Biochemist: The target is the PH domain of mouse Rho guanine nucleotide exchange factor 6: DIKTLGNVIFMSQVVMQHGACEEKEERYFLLFSSVLIMLSASPRMSGFMYQGKIPIAGMVVNRLDEIEGSDCMFEITGSTVERIVVHCNNNQDFQEWMEQLNRLTK

The starting nanobody, numbered sequentially along its chain, is: EVQLVESGGGLVQPGGSLTLSCAASGFAVRDNYMAWYRQAPGKKRELVAGIYATGLLRYMDSVKGRFTISRDNAKNSVYLQMNSLRAEDTAVYYCATLRFDGGRIMMVWGQGTLVTVSS

The predicted pose of the binder on its target:
């Protein structure tokens, strides 16, 4: 139940790529202390469709912004998740994601 | 029932100021993500400013330094102070929050308040 996750720490729209797939998907990432929730917008913007979750425990986050023009990008990996490349809309979102995810994952 | 009611919109000259208010009912603003979005004609709705339960503030780049989001937990209200207004700030402004209902996550919007920046 989403209500048991506590407060939303940070939320933003991102563009996501799974593994080696070149297909880019628009998502909203919704961060809680224990889990990252991945959502997509409904056609009428009245709600979100659940797409998946990634536990914070075991999550590995690496910035990609110093590699070959990968500005505002980071990756998520872990023992239970296939590599995800995340493209933030702007540097402010990128820095906030790095700050909060690094704090939660150490 | 969750309700958001915006007020404070109007006509203002470039360089002027305006304060938008959002009165919330059905939940406590201190415990929830609250945001202002805006939608100009022919454009998609975009985030202007947000305030998280933790007190973290977020602003779109074009309004940083000019707009300030704040909340008054005692009045269960959220505000957007808009200074140094420009023509491109003309839009309908919406107050928004997240609602968790029956395992679904939804963005709840107010009715919107029109801000027109024009001489």
């Amino acid at each position: 139940d989403i209500k048991t996750l506590g407060n939303v720490i940070f939320m933003s729209q991102v563009v996501m790529q799974h593994g080696a797939c070149e297909e880019k998907e628009e998502r909203y990432f919704l961060l809680f202390s224990s889990v990252l929730i991945m959502l997509s917008a409904s056609p009428r913007m009245s709600g979100f469709m659940y797409q998946g979750k990634i536990p914070i425990a075991g999550m590995v986050v690496n910035r990609l912004d110093e590699i070959e023009g990968s500005d505002c990008m980071f990756e998520i990996t872990g023992s239970t998740v296939e590599r995800i490349v995340v493209h933030c809309n702007n540097n402010q979102d990128f820095q906030e994601w790095m700050e909060q995810l690094n704090r939660l994952t150490k | 029932e969750v309700q958001l009611v915006e007020s404070g919109g109007g006509l203002v000259q470039p360089g002027g100021s305006l304060t938008l208010s959002c009165a919330a009912s059905g939940f406590a603003v201190r415990d929830n993500y609250m945001a202002w979005y805006r939608q100009a004609p022919g454009k998609k709705r975009e985030l202007v400013a947000g305030i998280y339960a933790t007190g973290l503030l977020r602003y779109m780049d074009s309004v940083k330094g000019r707009f300030t989001i704040s909340r008054d937990n005692a009045k269960n209200s959220v505000y957007l102070q808009m200074n140094s207004l420009r023509a491109e700030d003309t839009a309908v402004y919406y107050c928004a929050t997240l609602r968790f209902d029956g395992g679904r996550i939804m963005m709840v919007w107010g009715q919107g308040t029109l801000v027109t920046v024009s001489s």

Structural biologist: All structures and effects here come from computation, and none from experiment.

Biochemist: The first trial is I105W, in the binder's CDR3. What does it do?

Structural biologist: I105 rests against target I2, L30 and L39, and its backbone hydrogen-bonds to that of target F48. The change is expected to help greatly, and this variant becomes the parent for the next trial. Tryptophan keeps those contacts and adds packing against target F32 and F48, although binder F100 loses touch with F32. The broad ring probably covers this hydrophobic patch more fully.

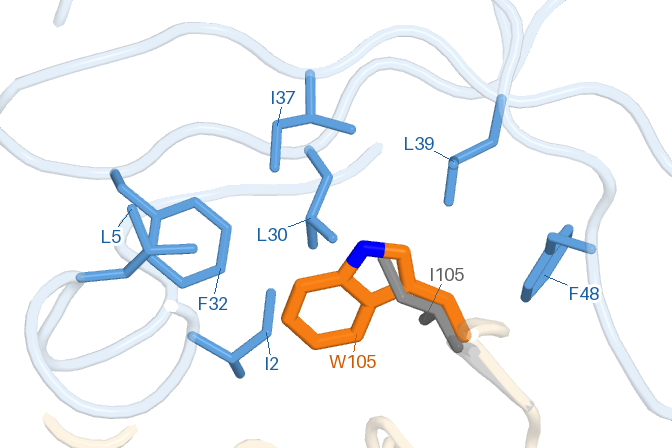
I105W is shown with the old side chain gray, the new one orange, and target residues including L30, F32, L39 and F48 blue. Dashes in these pictures mark polar contacts in a single prediction; the description keeps to bonds found in a majority of the models.

Biochemist: What about D31I in CDR1 together with Y52R in CDR2?

Structural biologist: D31 only grazes target N7. Y52 lies across target V8, I9 and F10 and hydrogen-bonds to the M11 backbone. The pair is expected to hurt badly, and the model cannot place the binder reliably. Losing the tyrosine is the likelier cause, given its contacts, but the changes aren't separated.

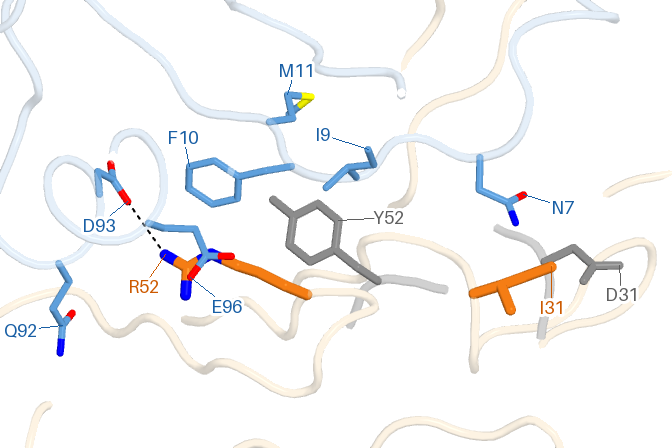
Y52R and D31I appear near target N7, I9, F10 and M11.

Biochemist: And valines at two CDR3 positions, R104V and W105V?

Structural biologist: R104 leans on target M45, G47 and F48, while W105 covers the hydrophobic patch. This is expected to hurt a great deal. V104 finds no lasting partner, and V105 keeps the backbone bond but packs only against target L39 and F48. Binder F100 now reaches target L30 and F32, apparently without making up for the lost coverage.

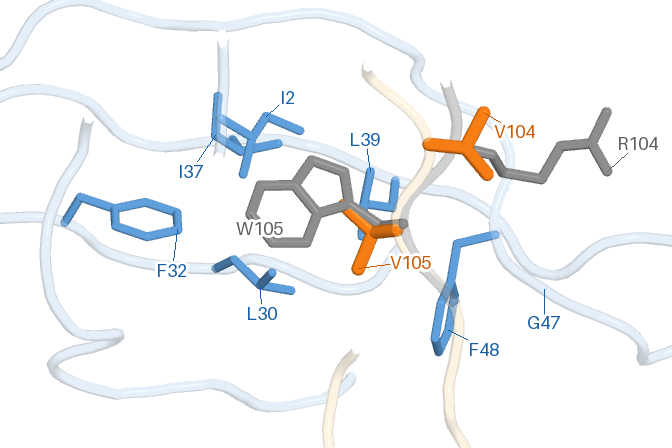
W105V and R104V are drawn with target L30, F32, L39, G47 and F48.

Biochemist: How does M107T fare, further along CDR3?

Structural biologist: M107 sits against F48 in a target loop. Threonine there is expected to hurt severely. No trustworthy arrangement emerges, but I suspect a short, polar side chain cannot cover the phenyl ring as methionine does.

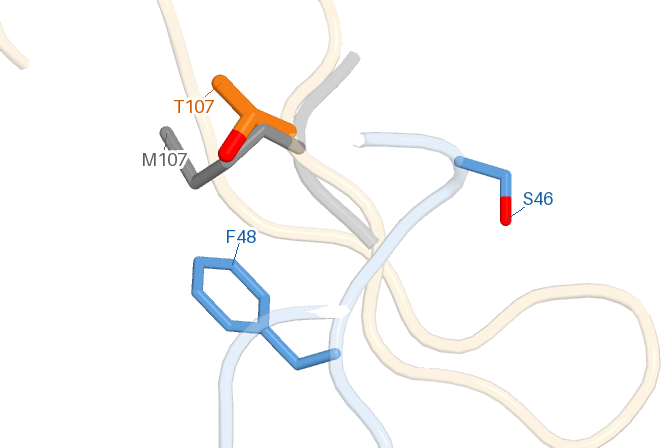
M107T is seen beside target S46 and F48.

Biochemist: What happens with L98Y, near the start of CDR3?

Structural biologist: L98 nestles among target M11, L30 and F48. The change is expected to hurt heavily, and it leaves the binder's position uncertain. A long, rigid aromatic group may not fit the space that leucine occupies.

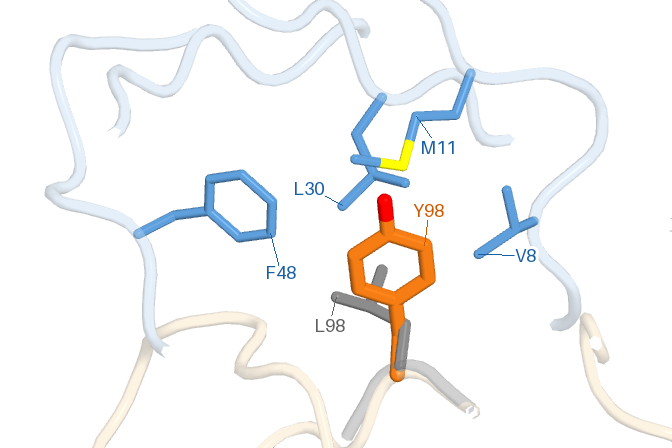
L98Y is overlaid on the parent's pose, with target M11, L30 and F48.

Biochemist: Next is Y33L in CDR1 with R58Q in CDR2. What follows?

Structural biologist: Y33 has no consistent contact with the target. R58 hydrogen-bonds to the target's M11 backbone and forms a salt bridge with its D93. Together the changes are expected to help, and both join W105 in the parent. L33 touches target M11, while Q58 keeps the hydrogen bond and lies against target F10. The salt bridge seems dispensable here, perhaps offset by that packing, though neither change can be credited alone.

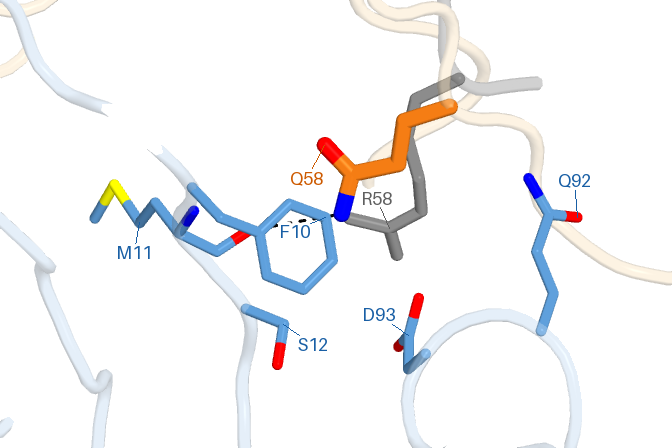
R58Q is shown with target F10, M11 and D93.

Biochemist: What does Y52D do on that parent?

Structural biologist: Y52 still spans target V8 to F10 and bonds to the M11 backbone. Aspartate is expected to hurt sharply, with no dependable model of the complex. As a single change, this shows that the predictions are sensitive to position 52 itself. A short, charged group probably supplies neither the ring's surface nor its reach.

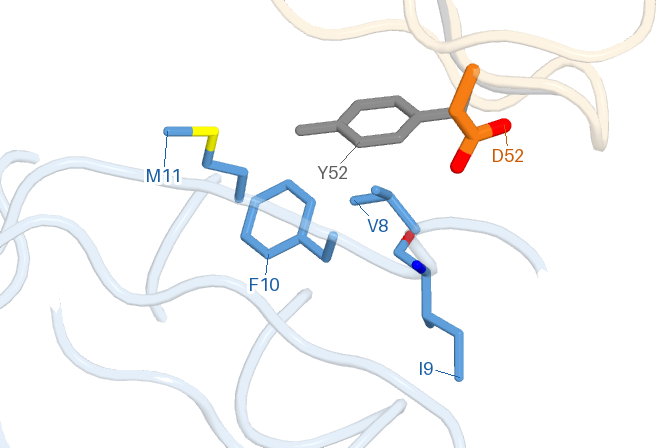
Y52D is placed on the parent's pose beside target V8, I9, F10 and M11.

Biochemist: And F100I in CDR3?

Structural biologist: F100 touches I2, in a target helix. The swap is expected to hurt considerably. Isoleucine still meets I2, while binder R104 loses target M45. Those contacts don't really explain so large an effect.

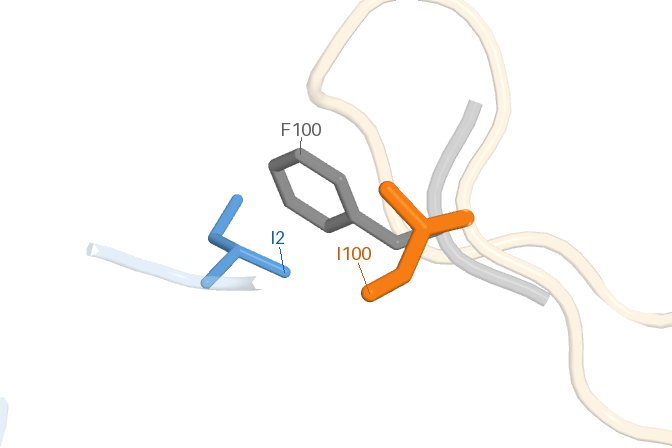
F100I is pictured next to target I2.

Biochemist: How about R104K?

Structural biologist: In this parent, R104 rests on target M45. Lysine is expected to make little difference, so the parent keeps arginine. K104 merely brushes target F48, which suggests that the M45 contact contributes little.

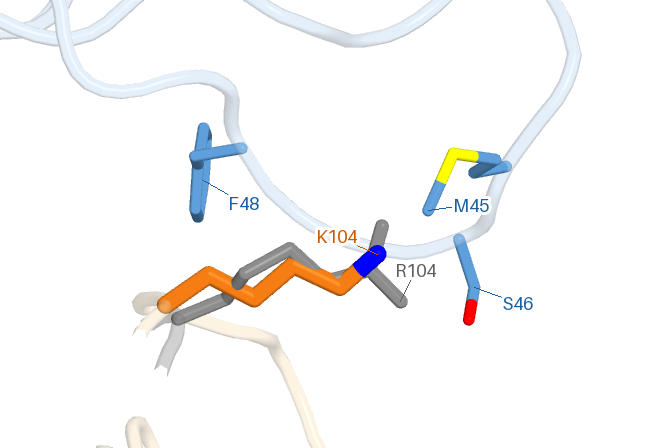
R104K appears with target M45, S46 and F48.

Biochemist: What comes of pairing F100M with W105I?

Structural biologist: F100 meets target I2, and W105 here spreads over target I2, L5, L30, F32, L39 and F48. The combination is expected to hurt greatly. The binder shifts, with M100 touching target L5 and making a backbone hydrogen bond to K3. I105 retains only target L5, L30 and L39, losing the F48 backbone bond. Binder Y52, A53 and R104 also part from target V8, N7 and M45, respectively. The aromatic pair may help seat the whole binder.

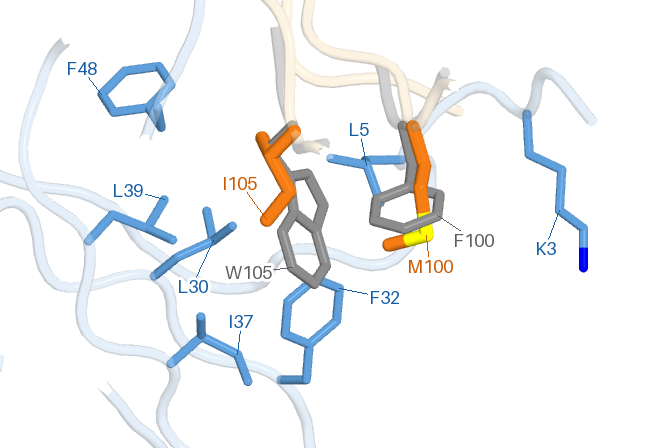
W105I and F100M are shown among target K3, L5, L30, L39 and F48.

Biochemist: What is the prediction for L98D?

Structural biologist: L98 lies against target L30 and F48. Aspartate is expected to hurt badly, and no clear binding geometry results. Burying a charge there would probably be costly. Taken with the tyrosine variant, this suggests a need for a nonpolar side chain of moderate size.

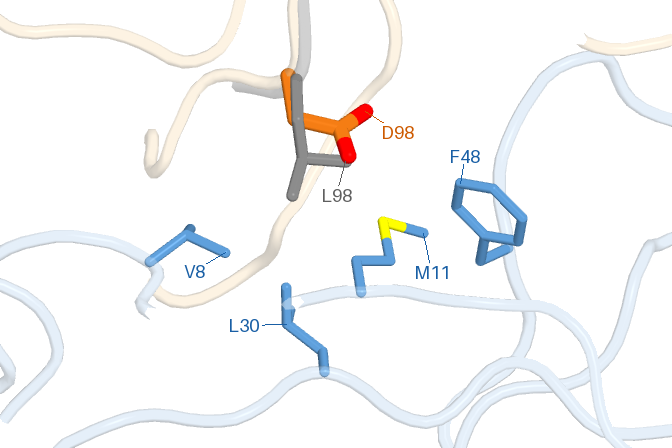
L98D is superimposed on the parent's pose near target M11, L30 and F48.

Biochemist: And Y52P with R104G?

Structural biologist: Y52 holds the target's V8 to M11 stretch, and R104 touches its M45. These changes are expected to hurt severely, leaving no credible placement. Proline lacks tyrosine's aromatic ring and hydroxyl, and glycine may loosen CDR3, so either could contribute.

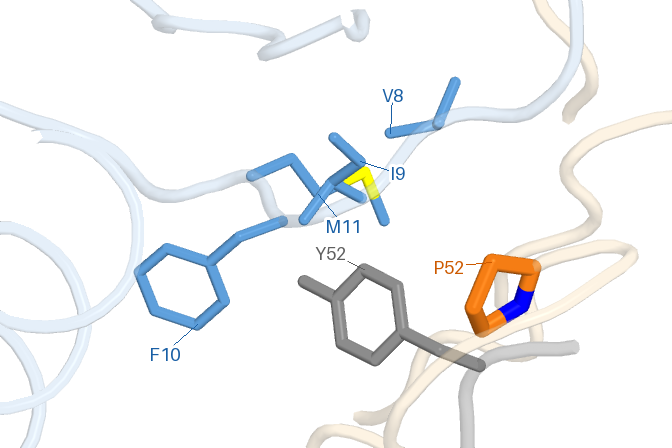
Y52P is drawn against target V8, I9, F10 and M11.

Biochemist: How do D31L and F100I behave together?

Structural biologist: D31 skims target N7, and F100 contacts target I2. The pair is expected to hurt a lot. Both replacements keep those contacts, while binder M107 gains a backbone hydrogen bond with target S46 and binder R104 loses target M45. Again the contacts offer little explanation, but F100I does similar damage alone and could account for it.

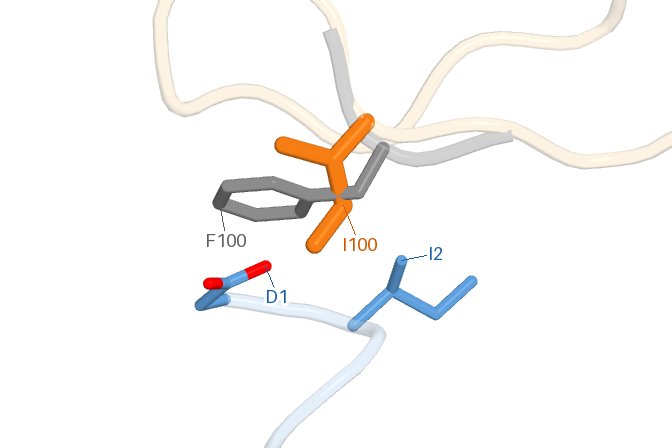
F100I is seen with target D1 and I2.

Biochemist: What about R104I with M107W?

Structural biologist: R104 sits on target M45, and M107 on target F48. This pairing is expected to help, so both changes enter the parent. I104 settles against target G47, and W107 stays on F48. Tryptophan may offer that ring a broader surface, consistent with threonine's poor showing, but the gain could come from either change.

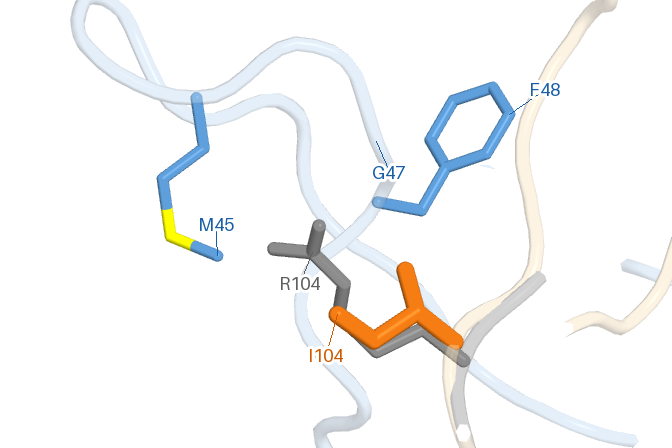
R104I is shown beside target M45, G47 and F48.

Biochemist: What do L98V and W105Y do?

Structural biologist: Both original residues contact target L30 and F48, and W105 also reaches target I2, F32 and L39. The changes are expected to hurt heavily, and the binder can no longer be positioned with confidence. Each replacement is smaller, so together they may leave the patch underfilled.

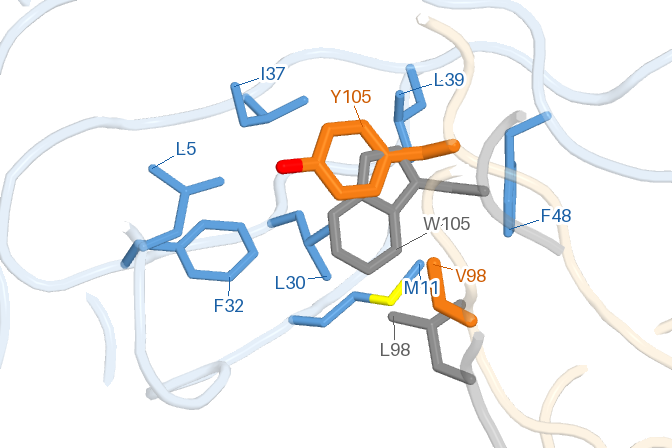
W105Y and L98V appear among target L30, F32, L39 and F48.

Biochemist: And Y52K with F100M?

Structural biologist: Y52 covers target V8 to F10 and bonds to the M11 backbone, while F100 rests on target I2. This is expected to hurt sharply, without a reliable structure to inspect. Flexible chains are probably poor substitutes for one or both flat rings.

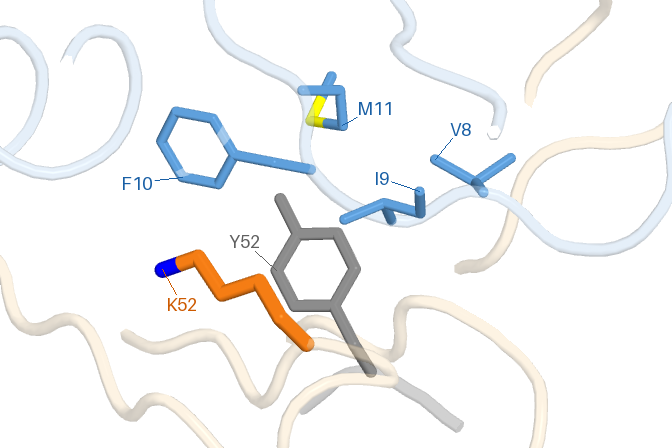
Y52K is pictured with target V8, I9, F10 and M11.

Biochemist: What if F100M is paired with Y52L?

Structural biologist: The same parent contacts are at stake, and this too is expected to hurt greatly. The placement remains unresolved. Hydrophobicity alone may not suffice at binder position 52, although F100M clouds that reading.

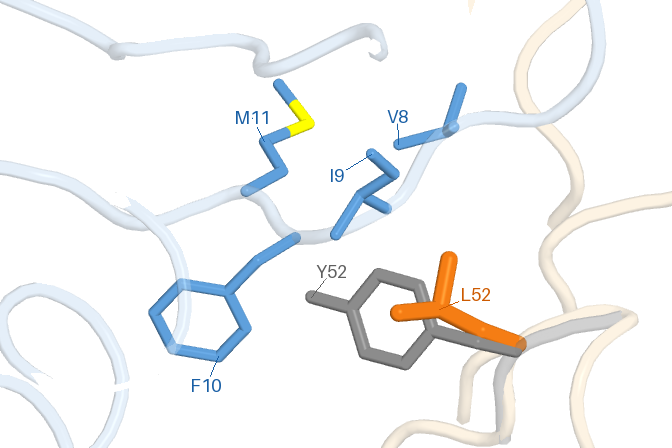
Y52L is laid over the parent's pose alongside target V8, I9, F10 and M11.

Biochemist: How does Q58L with I104R turn out?

Structural biologist: Q58 touches target F10 and hydrogen-bonds to the M11 backbone, and I104 contacts target G47. The pair is expected to hurt badly, yielding no convincing complex. Leucine's side chain cannot make the hydrogen bond that arginine and glutamine share. That is my main suspect, since earlier parents tolerate R104, though they lack W107.

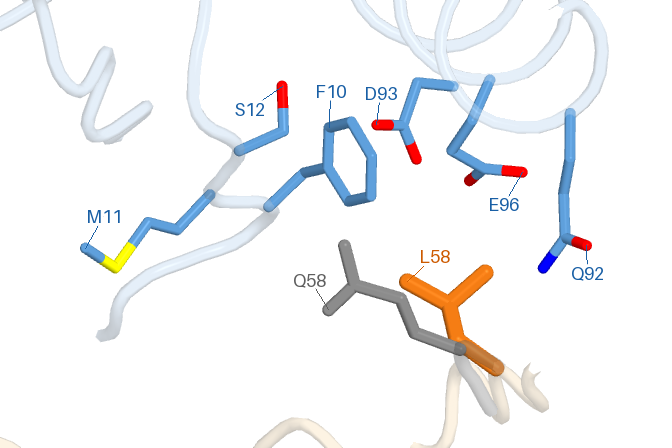
Q58L is drawn near target F10, M11, D93 and E96.

Biochemist: Which design comes out best overall?

Structural biologist: The one carrying Y33L, R58Q, R104I, I105W and M107W: EVQLVESGGGLVQPGGSLTLSCAASGFAVRDNLMAWYRQAPGKKRELVAGIYATGLLQYMDSVKGRFTISRDNAKNSVYLQMNSLRAEDTAVYYCATLRFDGGIWMWVWGQGTLVTVSS

Together these changes are expected to help greatly relative to the start, and the interface is modelled with confidence.

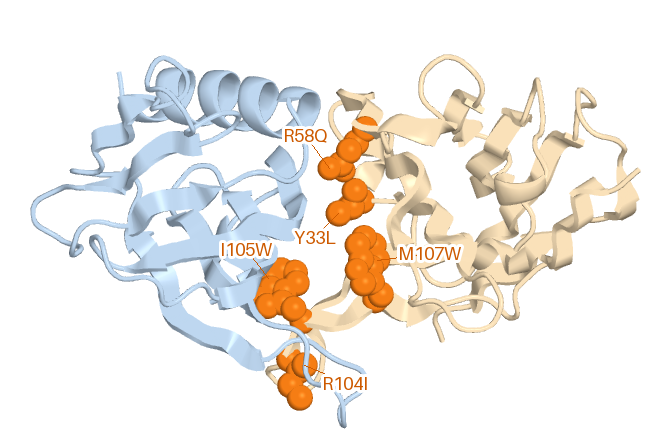
The whole final complex shows the target in pale blue and the binder in pale orange, with side chains that differ from the start as orange spheres.

Biochemist: So what does this target want from a binder?

Structural biologist: The predictions favor broad hydrophobic coverage of target I2, L30, F32, L39 and F48. In the binder, that means tryptophan at 105, with its backbone bonded to target F48, supported by leucine at 98 and phenylalanine at 100. Position 107 suits a large nonpolar side chain, with tryptophan favored in combination with isoleucine at 104.

Along target V8 to M11, they favor tyrosine at binder position 52 and a hydrogen-bond donor at 58, best as glutamine paired with leucine at 33. Binder A53, L56 and K64 add contacts with target N7, F10, E96 and Q92, but their importance is untested.

They argue against charged replacements at 52 or 98, tyrosine at 98, isoleucine at 100 and threonine at 107. Shrinking 105 also looks unfavorable, whereas a salt bridge to target D93 appears optional.